# Reading an antibody interface with CspD

Target, cold shock-like protein CspD: MDIGIVKWFNNVKGFGFITSDVCEGDIFAHFSEIQAEGYRSLKVGQKVQFELVQGERGASASNITPISEKTL

Starting antibody Fv, with heavy (HC) and light (LC) chains each numbered sequentially: VH: EVQLVQSGAEVKKPGASVKVSCKASGYNIINYDAHWVRQAPGQGLEWIGGIILVLDDIVYRRKFQGRVTMTADTSTSTVYMELSSLRSEDTAVYYCARLTSNPDGGVWGQGTLVTVSS VL: DVQVTQSPSSLSASVGDRVTITCRSSQSTDSGENPSYISWYLHKPGKAPQLLIYEASIRASGVPDRFSGSGSGTDFTLTISSLQPEDFATYYCMQETRDPDTFGQGTKVEIK

Here is the predicted structure of the unmutated complex.
């Protein structure tokens, strides 16, 4: 389980990218992997937890959980 | 550097088909959109359709539904648009583009002139 | 389909003029927390369109400060604060809020 920052996310198309120290390249993020109730979306600069998955399409994130920056 | 390089000009007769290629470099096409837009002489820009490979999502403008097919070959980083049953009003410059609103968007190919004449 | 309509269809202006082009969407582009996916392009004959503004108000990389975008809901504006010789072109707005993506009909900015 790793920590990343949302580089960008297009909420209409439902995809974007995360950056993280665990991966040199951008990490693909799909809205179906977002662990949140209601509308699944991400914002630029949002901190997330995720599992890094390497596949034929490159690095991707699974089980994406937004980390609240509003706590304390 | 992100670039889109398209195939050369085509001259076709009515009723034929044309297939335009668009080779991408500097990014992984699997994770981005590819769109086709055309401009007929004296006309504005007209969106034809788009493909997002990672989502297996293809949308065609209704006007072109049934005549257009968009495909990709990830091994060559190339997307294609095929337009069939060509008419004289299909004469236009055809552009491929990455249009998704984001910091990396707004990249266009150089355009491909397709001329349909009897 | 969402239709976008530009105003004016053409205009004549001189270098140094302030130019304002509007884009009206047939449906609201507001969707809660999401940005308005409205883009502005510059297009010259024989060249590919050039992105100026995305998400209604964000300037694309390398685009001069004289270009700005604003608006929300159905009404959007591109402003050129001081027109330069290279700015004589046709301008398009585009919406990406709903499929299919749609362009406005264009606004031709001509030298007076």
């Amino acid at each position: 389980m790793d920590i990343g920052i949302v580089k960008w996310f297009n909420n209409v198309k439902g995809f974007g990218f995360i950056t993280s120290d665990v991966c040199e390249g951008d990490i693909f993020a799909h809205f179906s992997e977002i662990q949140a109730e209601g509308y699944r979306s991400l914002k630029v600069g949002q901190k997330v937890q995720f599992e890094l998955v390497q596949g034929e399409r490159g690095a991707s994130a699974s089980n994406i959980t937004p980390i609240s920056e509003k706590t304390l | 550097e992100v670039q889109l390089v398209q195939s050369g000009a085509e001259v076709k007769k009515p009723g034929a088909s044309v297939k335009v290629s668009c080779k991408a470099s500097g990014y992984n096409i699997i994770n981005y959109d590819a769109h086709w837009v055309r401009q007929a002489p004296g006309q504005g820009l007209e969106w034809i359709g788009g493909i997002i490979l990672v989502l297996d999502d293809i949308v065609y403008r209704r006007k072109f539904q049934g005549r257009v097919t968009m495909t990709a070959d990830t091994s060559t980083s190339t997307v294609y648009m095929e337009l069939s049953s060509l008419r004289s009003e299909d004469t236009a410059v055809y552009y491929c583009a990455r249009l998704t609103s984001n910091p990396d968007g707004g990249v266009w190919g150089q355009g491909t002139l397709v001329t349909v004449s009897s | 389909d969402v239709q976008v309509t530009q105003s004016p269809s053409s205009l004549s202006a001189s270098v140094g003029d302030r130019v304002t082009i509007t884009c009206r969407s047939s449906q609201s582009t507001d969707s809660g927390e999401n940005p308005s996916y409205i883009s502005w392009y510059l297009h010259k004959p024989g060249k590919a369109p050039q992105l100026l503004i995305y998400e209604a108000s964000i300037r694309a990389s390398g685009v001069p400060d004289r270009f700005s975008g604003s608006g929300s809901g159905t009404d959007f504006t591109l402003t050129i604060s001081s027109l330069q010789p290279e700015d004589f072109a046709t301008y398009y707005c585009m919406q990406e809020t709903r499929d299919p993506d749609t362009f406005g009909q264009g606004t031709k900015v001509e030298i007076k």

All structures and binding outcomes here were predicted by computation, not measured.

## 1. HC L55Y + HC P103L

The first candidate replaced HC Leu55 in CDR-H2, which rested against target His30, and HC Pro103 in CDR-H3, which grazed target Trp8. Predicted target engagement was reduced relative to the starting design, which remained the incumbent.

The candidate could not be placed reliably on CspD, so its contacts were unknown. Tyrosine may have been too bulky, or losing proline may have loosened CDR-H3.

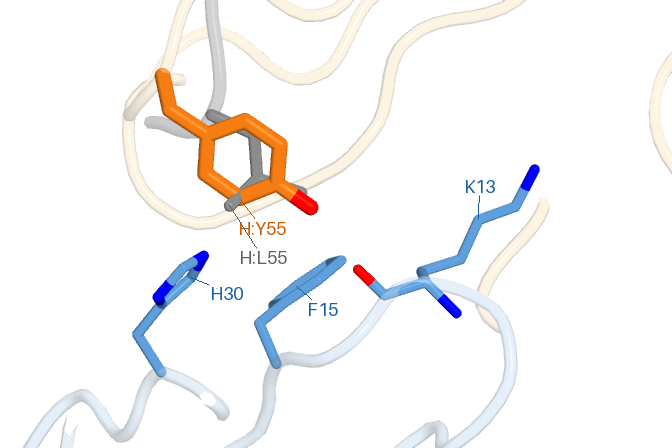
HC L55Y is overlaid on the incumbent's pose, with the old side chain gray, the new one orange, and target Lys13, Phe15 and His30 blue. These views use one predicted model apiece and draw its polar contacts as dashes; a bond that most other predictions lack is treated as absent in the text.

## 2. HC L55S + HC N102F

HC Leu55, beside target His30, became serine, while HC Asn102, which lay against target Trp8, became phenylalanine. For this pair, the predicted binding verdict was unfavorable, and the incumbent stayed.

Again no dependable binding geometry emerged. Serine offers much less nonpolar surface than leucine, a plausible cost, although the larger ring at HC 102 could also have been responsible.

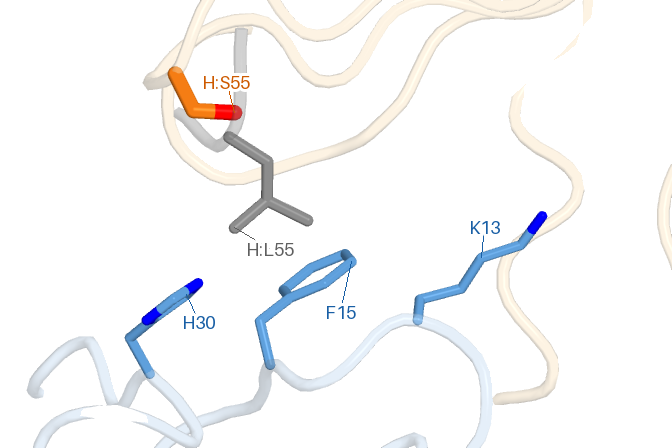
HC L55S is overlaid on the incumbent's pose near target Lys13, Phe15 and His30.

## 3. HC I30W

Tryptophan replaced HC Ile30, a CDR-H1 residue that only just reached target Arg57. After this replacement, the binder was predicted to hold on about as tightly as the incumbent, which was retained.

HC Trp30 lay against target Arg57. Aromatic rings often pair well with arginine, but this contact with a target loop may have been too exposed or mobile to help.

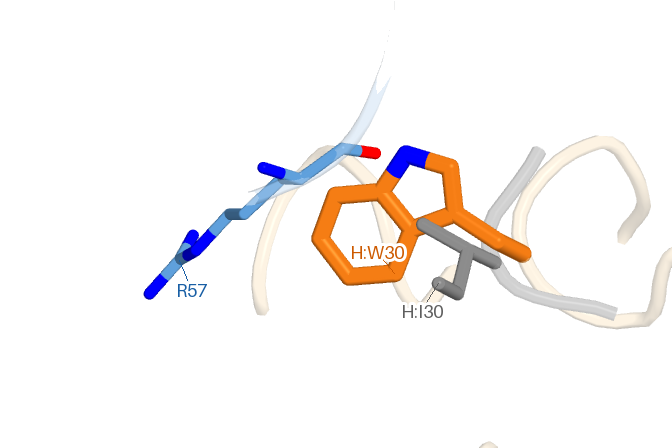
HC I30W is shown beside target Arg57, with the old binder overlaid on the new pose.

## 4. HC L55I + LC P100S

This candidate changed HC Leu55, the neighbor of target His30, and LC Pro100 in CDR-L3, which had no consistent target contact. Set against the incumbent, its predicted binding was superior, and it became the new incumbent.

HC Ile55 lightly touched target Lys13 and His30, and LC Ser100 brushed the same lysine. Elsewhere, HC Thr100 gained contact with target Lys13, and LC Glu96 with target Val12. The benefit may have come from the loops settling differently, and neither replacement could be credited alone.

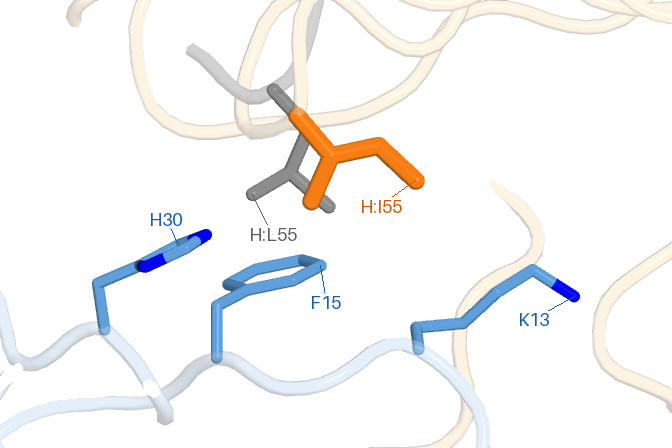
HC L55I is shown with target Lys13, Phe15 and His30.

## 5. HC I55S + LC Y37F

HC Ile55 had skimmed target Lys13 and His30. LC Tyr37, in CDR-L1, had contacted target Asn10 and Val12 and hydrogen-bonded to the backbone of target Asn11. Replacing them with serine and phenylalanine was predicted to disfavor binding, and neither change was kept.

The complex was too uncertain for contacts to be read. Phenylalanine lacks tyrosine's hydroxyl and probably forfeited the hydrogen bond, but shrinking HC 55 was another possible cause.

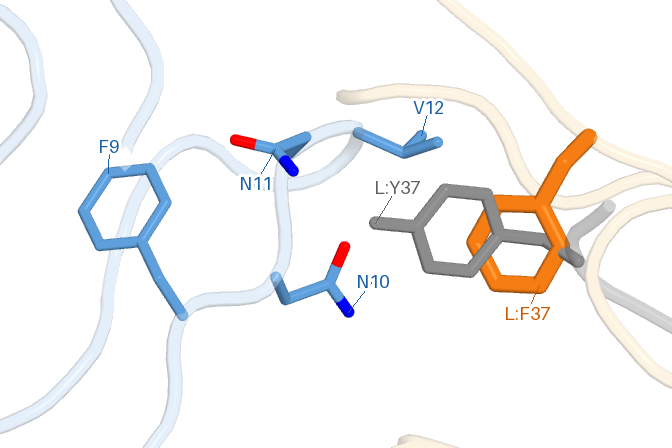
LC Y37F is shown with target Phe9, Asn10, Asn11 and Val12.

## 6. HC I55S + HC S101Y

Serine again replaced HC Ile55 near target Lys13 and His30. Tyrosine replaced HC Ser101 in CDR-H3, which made a backbone hydrogen bond to target Asn10. The modelled effect was reduced target engagement relative to the incumbent.

No trustworthy placement was obtained. A backbone bond needs no particular side chain, but a large ring could have displaced the loop that presented it. The serine at HC 55 also remained a suspect.

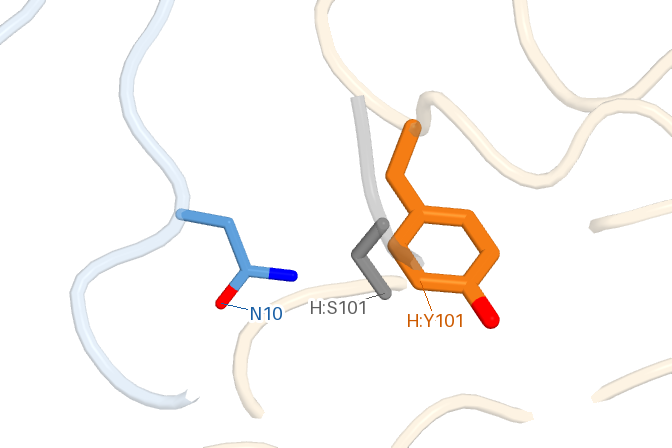
HC S101Y is shown beside target Asn10.

## 7. LC D101W

LC Asp101 in CDR-L3, which formed a salt bridge with target Lys13, became tryptophan. Looking at this replacement, the computed binding verdict was unfavorable, and aspartate stayed.

LC Trp101 leaned on the lysine without offsetting its charge. HC Asp104 gained a salt bridge to target Lys7 and a hydrogen bond and packing with Trp8, but HC Thr100 lost contact with target Asn10, Lys13 and Phe15. The gains apparently did not repay the losses around the lysine.

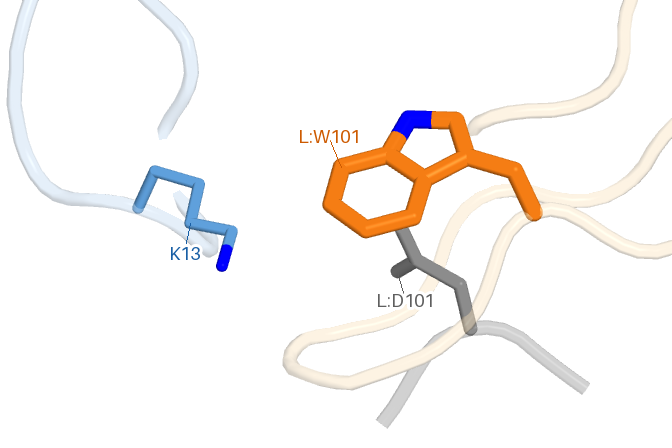
LC D101W is shown beside target Lys13.

## 8. HC P103D + LC D101Y

Here the replacements removed HC Pro103, which sat against target Trp8, and LC Asp101, the charged partner of target Lys13. Afterward, the binder was expected to hold the target about as tightly as the incumbent, and the pair was not carried forward.

LC Tyr101 both contacted and hydrogen-bonded to target Lys13, while HC Asp103 only grazed target Lys7, Trp8 and Val44. Contacts elsewhere were both gained and lost. Tyrosine may have preserved polar support for the lysine that tryptophan had not, though its effect was not isolated.

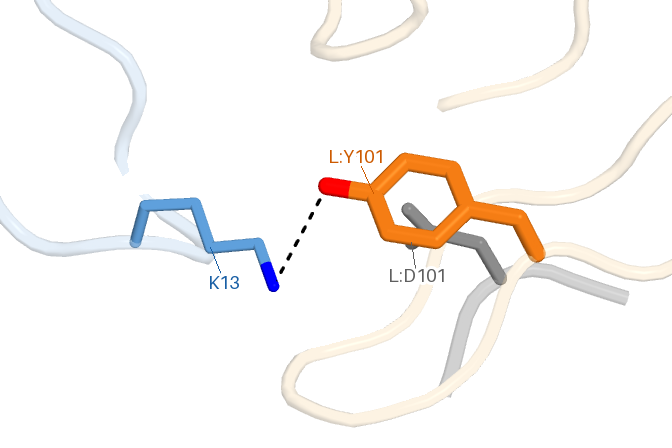
LC D101Y is shown beside target Lys13.

## 9. LC E33S

Serine replaced LC Glu33 in CDR-L1, which had paired with target Lys43 in the starting design but had no stable contact in the incumbent. The replacement had a neutral influence on predicted binding and was not adopted.

LC Ser33 made only glancing contact with target Lys43. With the salt bridge already absent, there was probably little to lose.

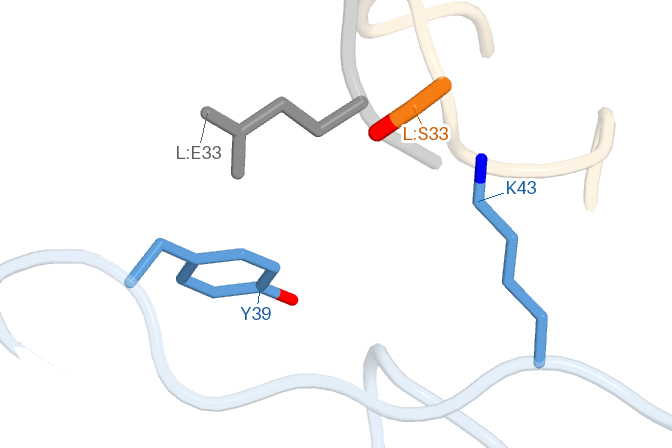
LC E33S is shown with target Tyr39 and Lys43.

## 10. HC V54I + HC T100L

HC Val54 in CDR-H2 had rested on target Phe15 and Phe28, and HC Thr100 in CDR-H3 on target Asn10, Lys13 and Phe15. With isoleucine and leucine in their places, predicted target engagement was greatly improved, and this candidate became the incumbent.

Both residues kept their predecessors' partners. HC Ile54 added target Phe17 and a backbone hydrogen bond to Arg57, while HC Leu100 added target Trp8. Among other shifts, HC Asp57 gained a salt bridge to target Lys13, and HC Tyr32 lost its packing against target Trp8 and Phe17. The larger aliphatic side chains likely covered the aromatic face of the target's strands more completely, although their separate shares were unknown.

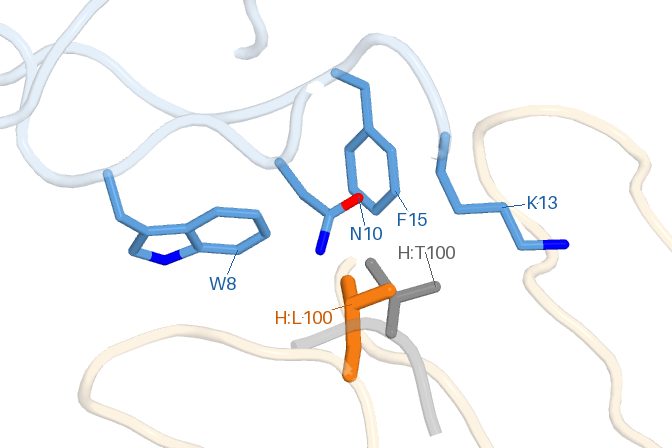
HC T100L is shown with target Trp8, Asn10, Lys13 and Phe15.

## 11. HC D56Y + HC S101E

This candidate replaced HC Asp56 in CDR-H2, salt-bridged to target Arg57, and HC Ser101, with its backbone hydrogen bond to target Asn10. The predicted binding verdict was strongly unfavorable, and the incumbent stood.

HC Tyr56 still touched the arginine, but HC Glu101 had no lasting target contact. Also lost were the HC Leu53 backbone bond to target Arg57, the HC Asp104 salt bridge to target Lys7, and the LC Asn34 hydrogen bond to target Asn11. This widespread loss of polar interactions probably explained the size of the decline.

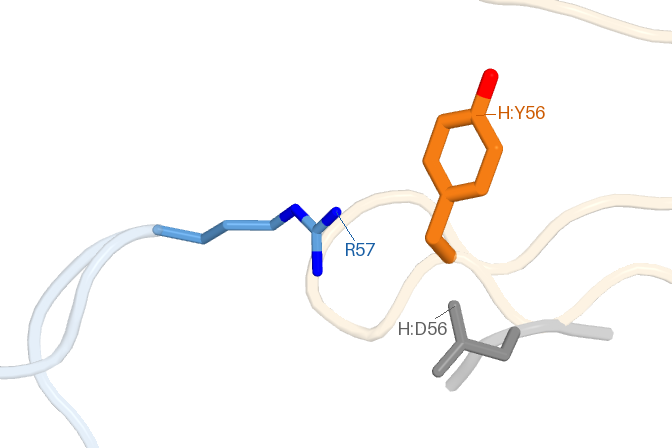
HC D56Y is shown beside target Arg57.

## 12. HC I54W + LC E96I

HC Ile54 had covered target Phe15, Phe17 and Phe28 and made a backbone bond to Arg57. LC Glu96, in CDR-L3, had hydrogen-bonded to target Asn10. After both were replaced, the binder was predicted to hold on more loosely than the incumbent.

The binder shifted on the target. HC Trp54 kept the backbone bond but left target Phe15 and spread onto Arg57, Gly58 and Ala59. LC Ile96 touched target Val12 instead of bonding to Asn10, and HC Asp57 lost its salt bridge to target Lys13. Despite some new bonds elsewhere, the bulky indole may have pushed CDR-H2 out of register.

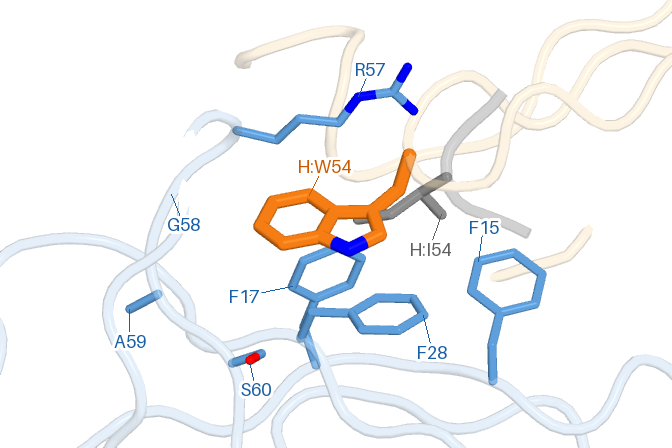
HC I54W is shown with target Phe15, Phe17, Phe28 and Arg57 through Ser60.

## 13. HC I54M + LC R98E

Methionine replaced HC Ile54 on the target's phenylalanine cluster. Glutamate replaced LC Arg98 in CDR-L3, which made a backbone hydrogen bond to target Lys13 while placing a like charge near it. Compared with the incumbent, this candidate's modelled binding was inferior.

Both backbone bonds survived, but HC Met54 lay on target Phe28 and Arg57, abandoning Phe15 and Phe17. HC Asp104 also lost its salt bridge to target Lys7. Poorer coverage of the rings may have outweighed any relief of charge repulsion.

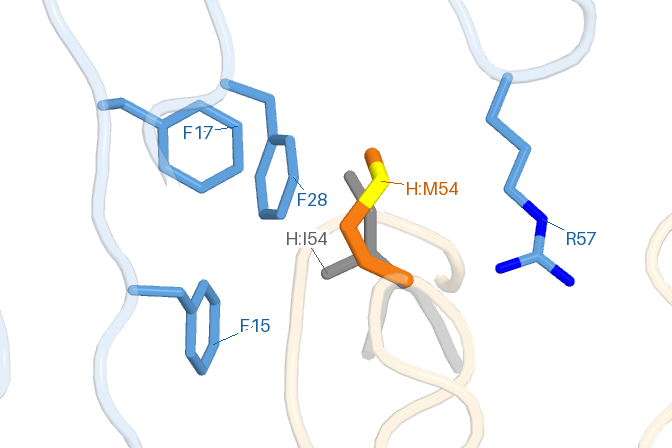
HC I54M is shown with target Phe15, Phe17, Phe28 and Arg57.

## 14. HC I55F + HC N102L

In the incumbent, HC Ile55 contacted target Lys13, Phe15 and Phe28, and HC Asn102 contacted target Trp8. Phenylalanine and leucine at these positions disfavored predicted binding and were not kept.

HC Phe55 exchanged target Lys13 for His30, while HC Leu102 stayed on target Trp8. Some packing was gained elsewhere, but HC Pro103 left that tryptophan, and the salt bridges from HC Asp57 and Asp104 to target Lys13 and Lys7 disappeared. Added nonpolar bulk seemed a poor trade for those charge pairs.

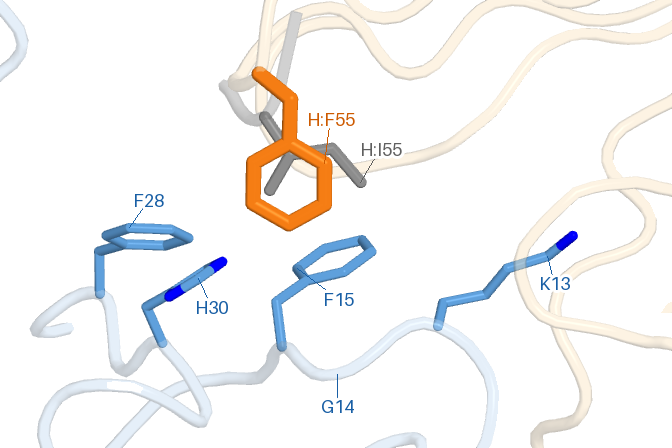
HC I55F is shown with target Lys13, Gly14, Phe15, Phe28 and His30.

## 15. LC G32W

Tryptophan replaced LC Gly32, a CDR-L1 residue without a persistent target contact. Computed target engagement improved, making this candidate the incumbent.

LC Trp32 settled against target Tyr39, and LC Glu96 regained contact with target Val12, while LC Asn34 gave up its interactions with target Asn11 and Tyr39. The broad indole probably made a better partner for the target's loop tyrosine than the small amide had.

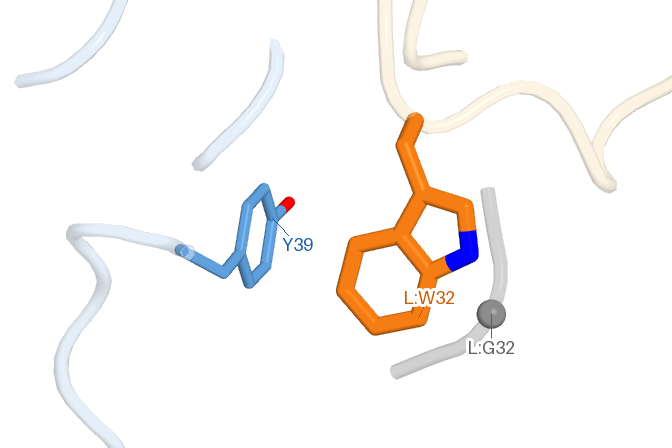
LC G32W is shown beside target Tyr39, with the old binder overlaid on the new pose.

## 16. HC I54L

HC Ile54, spanning target Phe15, Phe17 and Phe28 with a backbone bond to Arg57, became its isomer leucine. The verdict on predicted binding was strongly unfavorable, and isoleucine stayed.

HC Leu54 kept all those partners. HC Ile55 lost target Lys13 and HC Asp104 lost its salt bridge to target Lys7, while LC Tyr37 gained contact with target Asn10. The local contacts did not explain so large a drop. Isoleucine's branching near the backbone may have suited the site in a way that leucine, methionine and tryptophan did not.

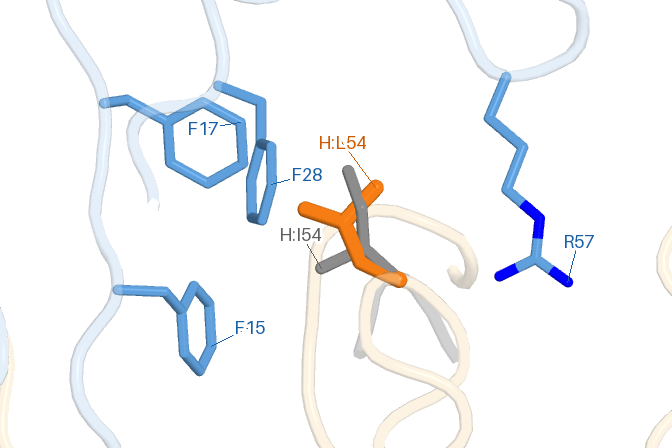
HC I54L is shown with target Phe15, Phe17, Phe28 and Arg57.

## What CspD wanted from a binder

The best design was candidate 15, which carried HC V54I + HC L55I + HC T100L + LC G32W + LC P100S. Its interface was confidently modelled, and its predicted binding was far better than that of the starting design.

Its sequence: VH: EVQLVQSGAEVKKPGASVKVSCKASGYNIINYDAHWVRQAPGQGLEWIGGIILIIDDIVYRRKFQGRVTMTADTSTSTVYMELSSLRSEDTAVYYCARLLSNPDGGVWGQGTLVTVSS VL: DVQVTQSPSSLSASVGDRVTITCRSSQSTDSWENPSYISWYLHKPGKAPQLLIYEASIRASGVPDRFSGSGSGTDFTLTISSLQPEDFATYYCMQETRDSDTFGQGTKVEIK

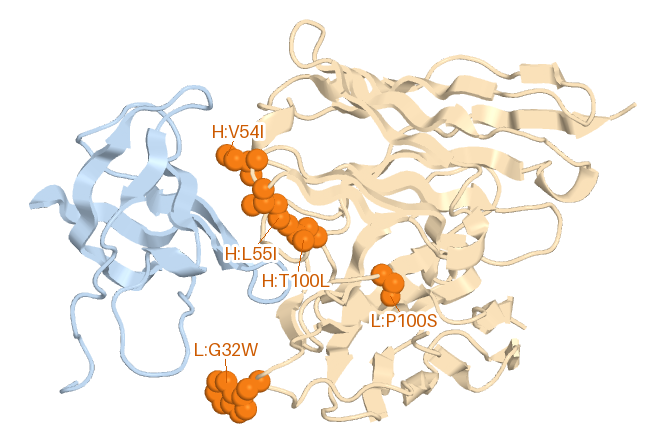
The final complex is shown with CspD pale blue, the binder pale orange, and side chains that differ from the start as orange spheres.

The predictions favored closely fitted aliphatic side chains over target Trp8, Phe15, Phe17 and Phe28: isoleucine at HC 54 and HC 55, and leucine at HC 100. Each arrived with another replacement, and only HC 54 was also varied alone. On the target's loops, they favored tryptophan at LC 32 against target Tyr39, and retained tyrosine at LC 37 to bond with target Asn11.

Around this core, the favored design matched the target's positive charges with aspartates: HC Asp56 for target Arg57, HC Asp57 for target Lys13, and HC Asp104 for target Lys7. It also kept a small serine at HC 101, with its backbone bond to target Asn10.

The predictions argued most directly against leucine at HC 54 and tryptophan in place of LC Asp101. Paired replacements also cautioned against methionine or tryptophan at HC 54, serine or aromatics at HC 55, and larger residues at HC 101. Added bulk tended to help predicted binding where it covered a target ring and left the surrounding salt bridges intact.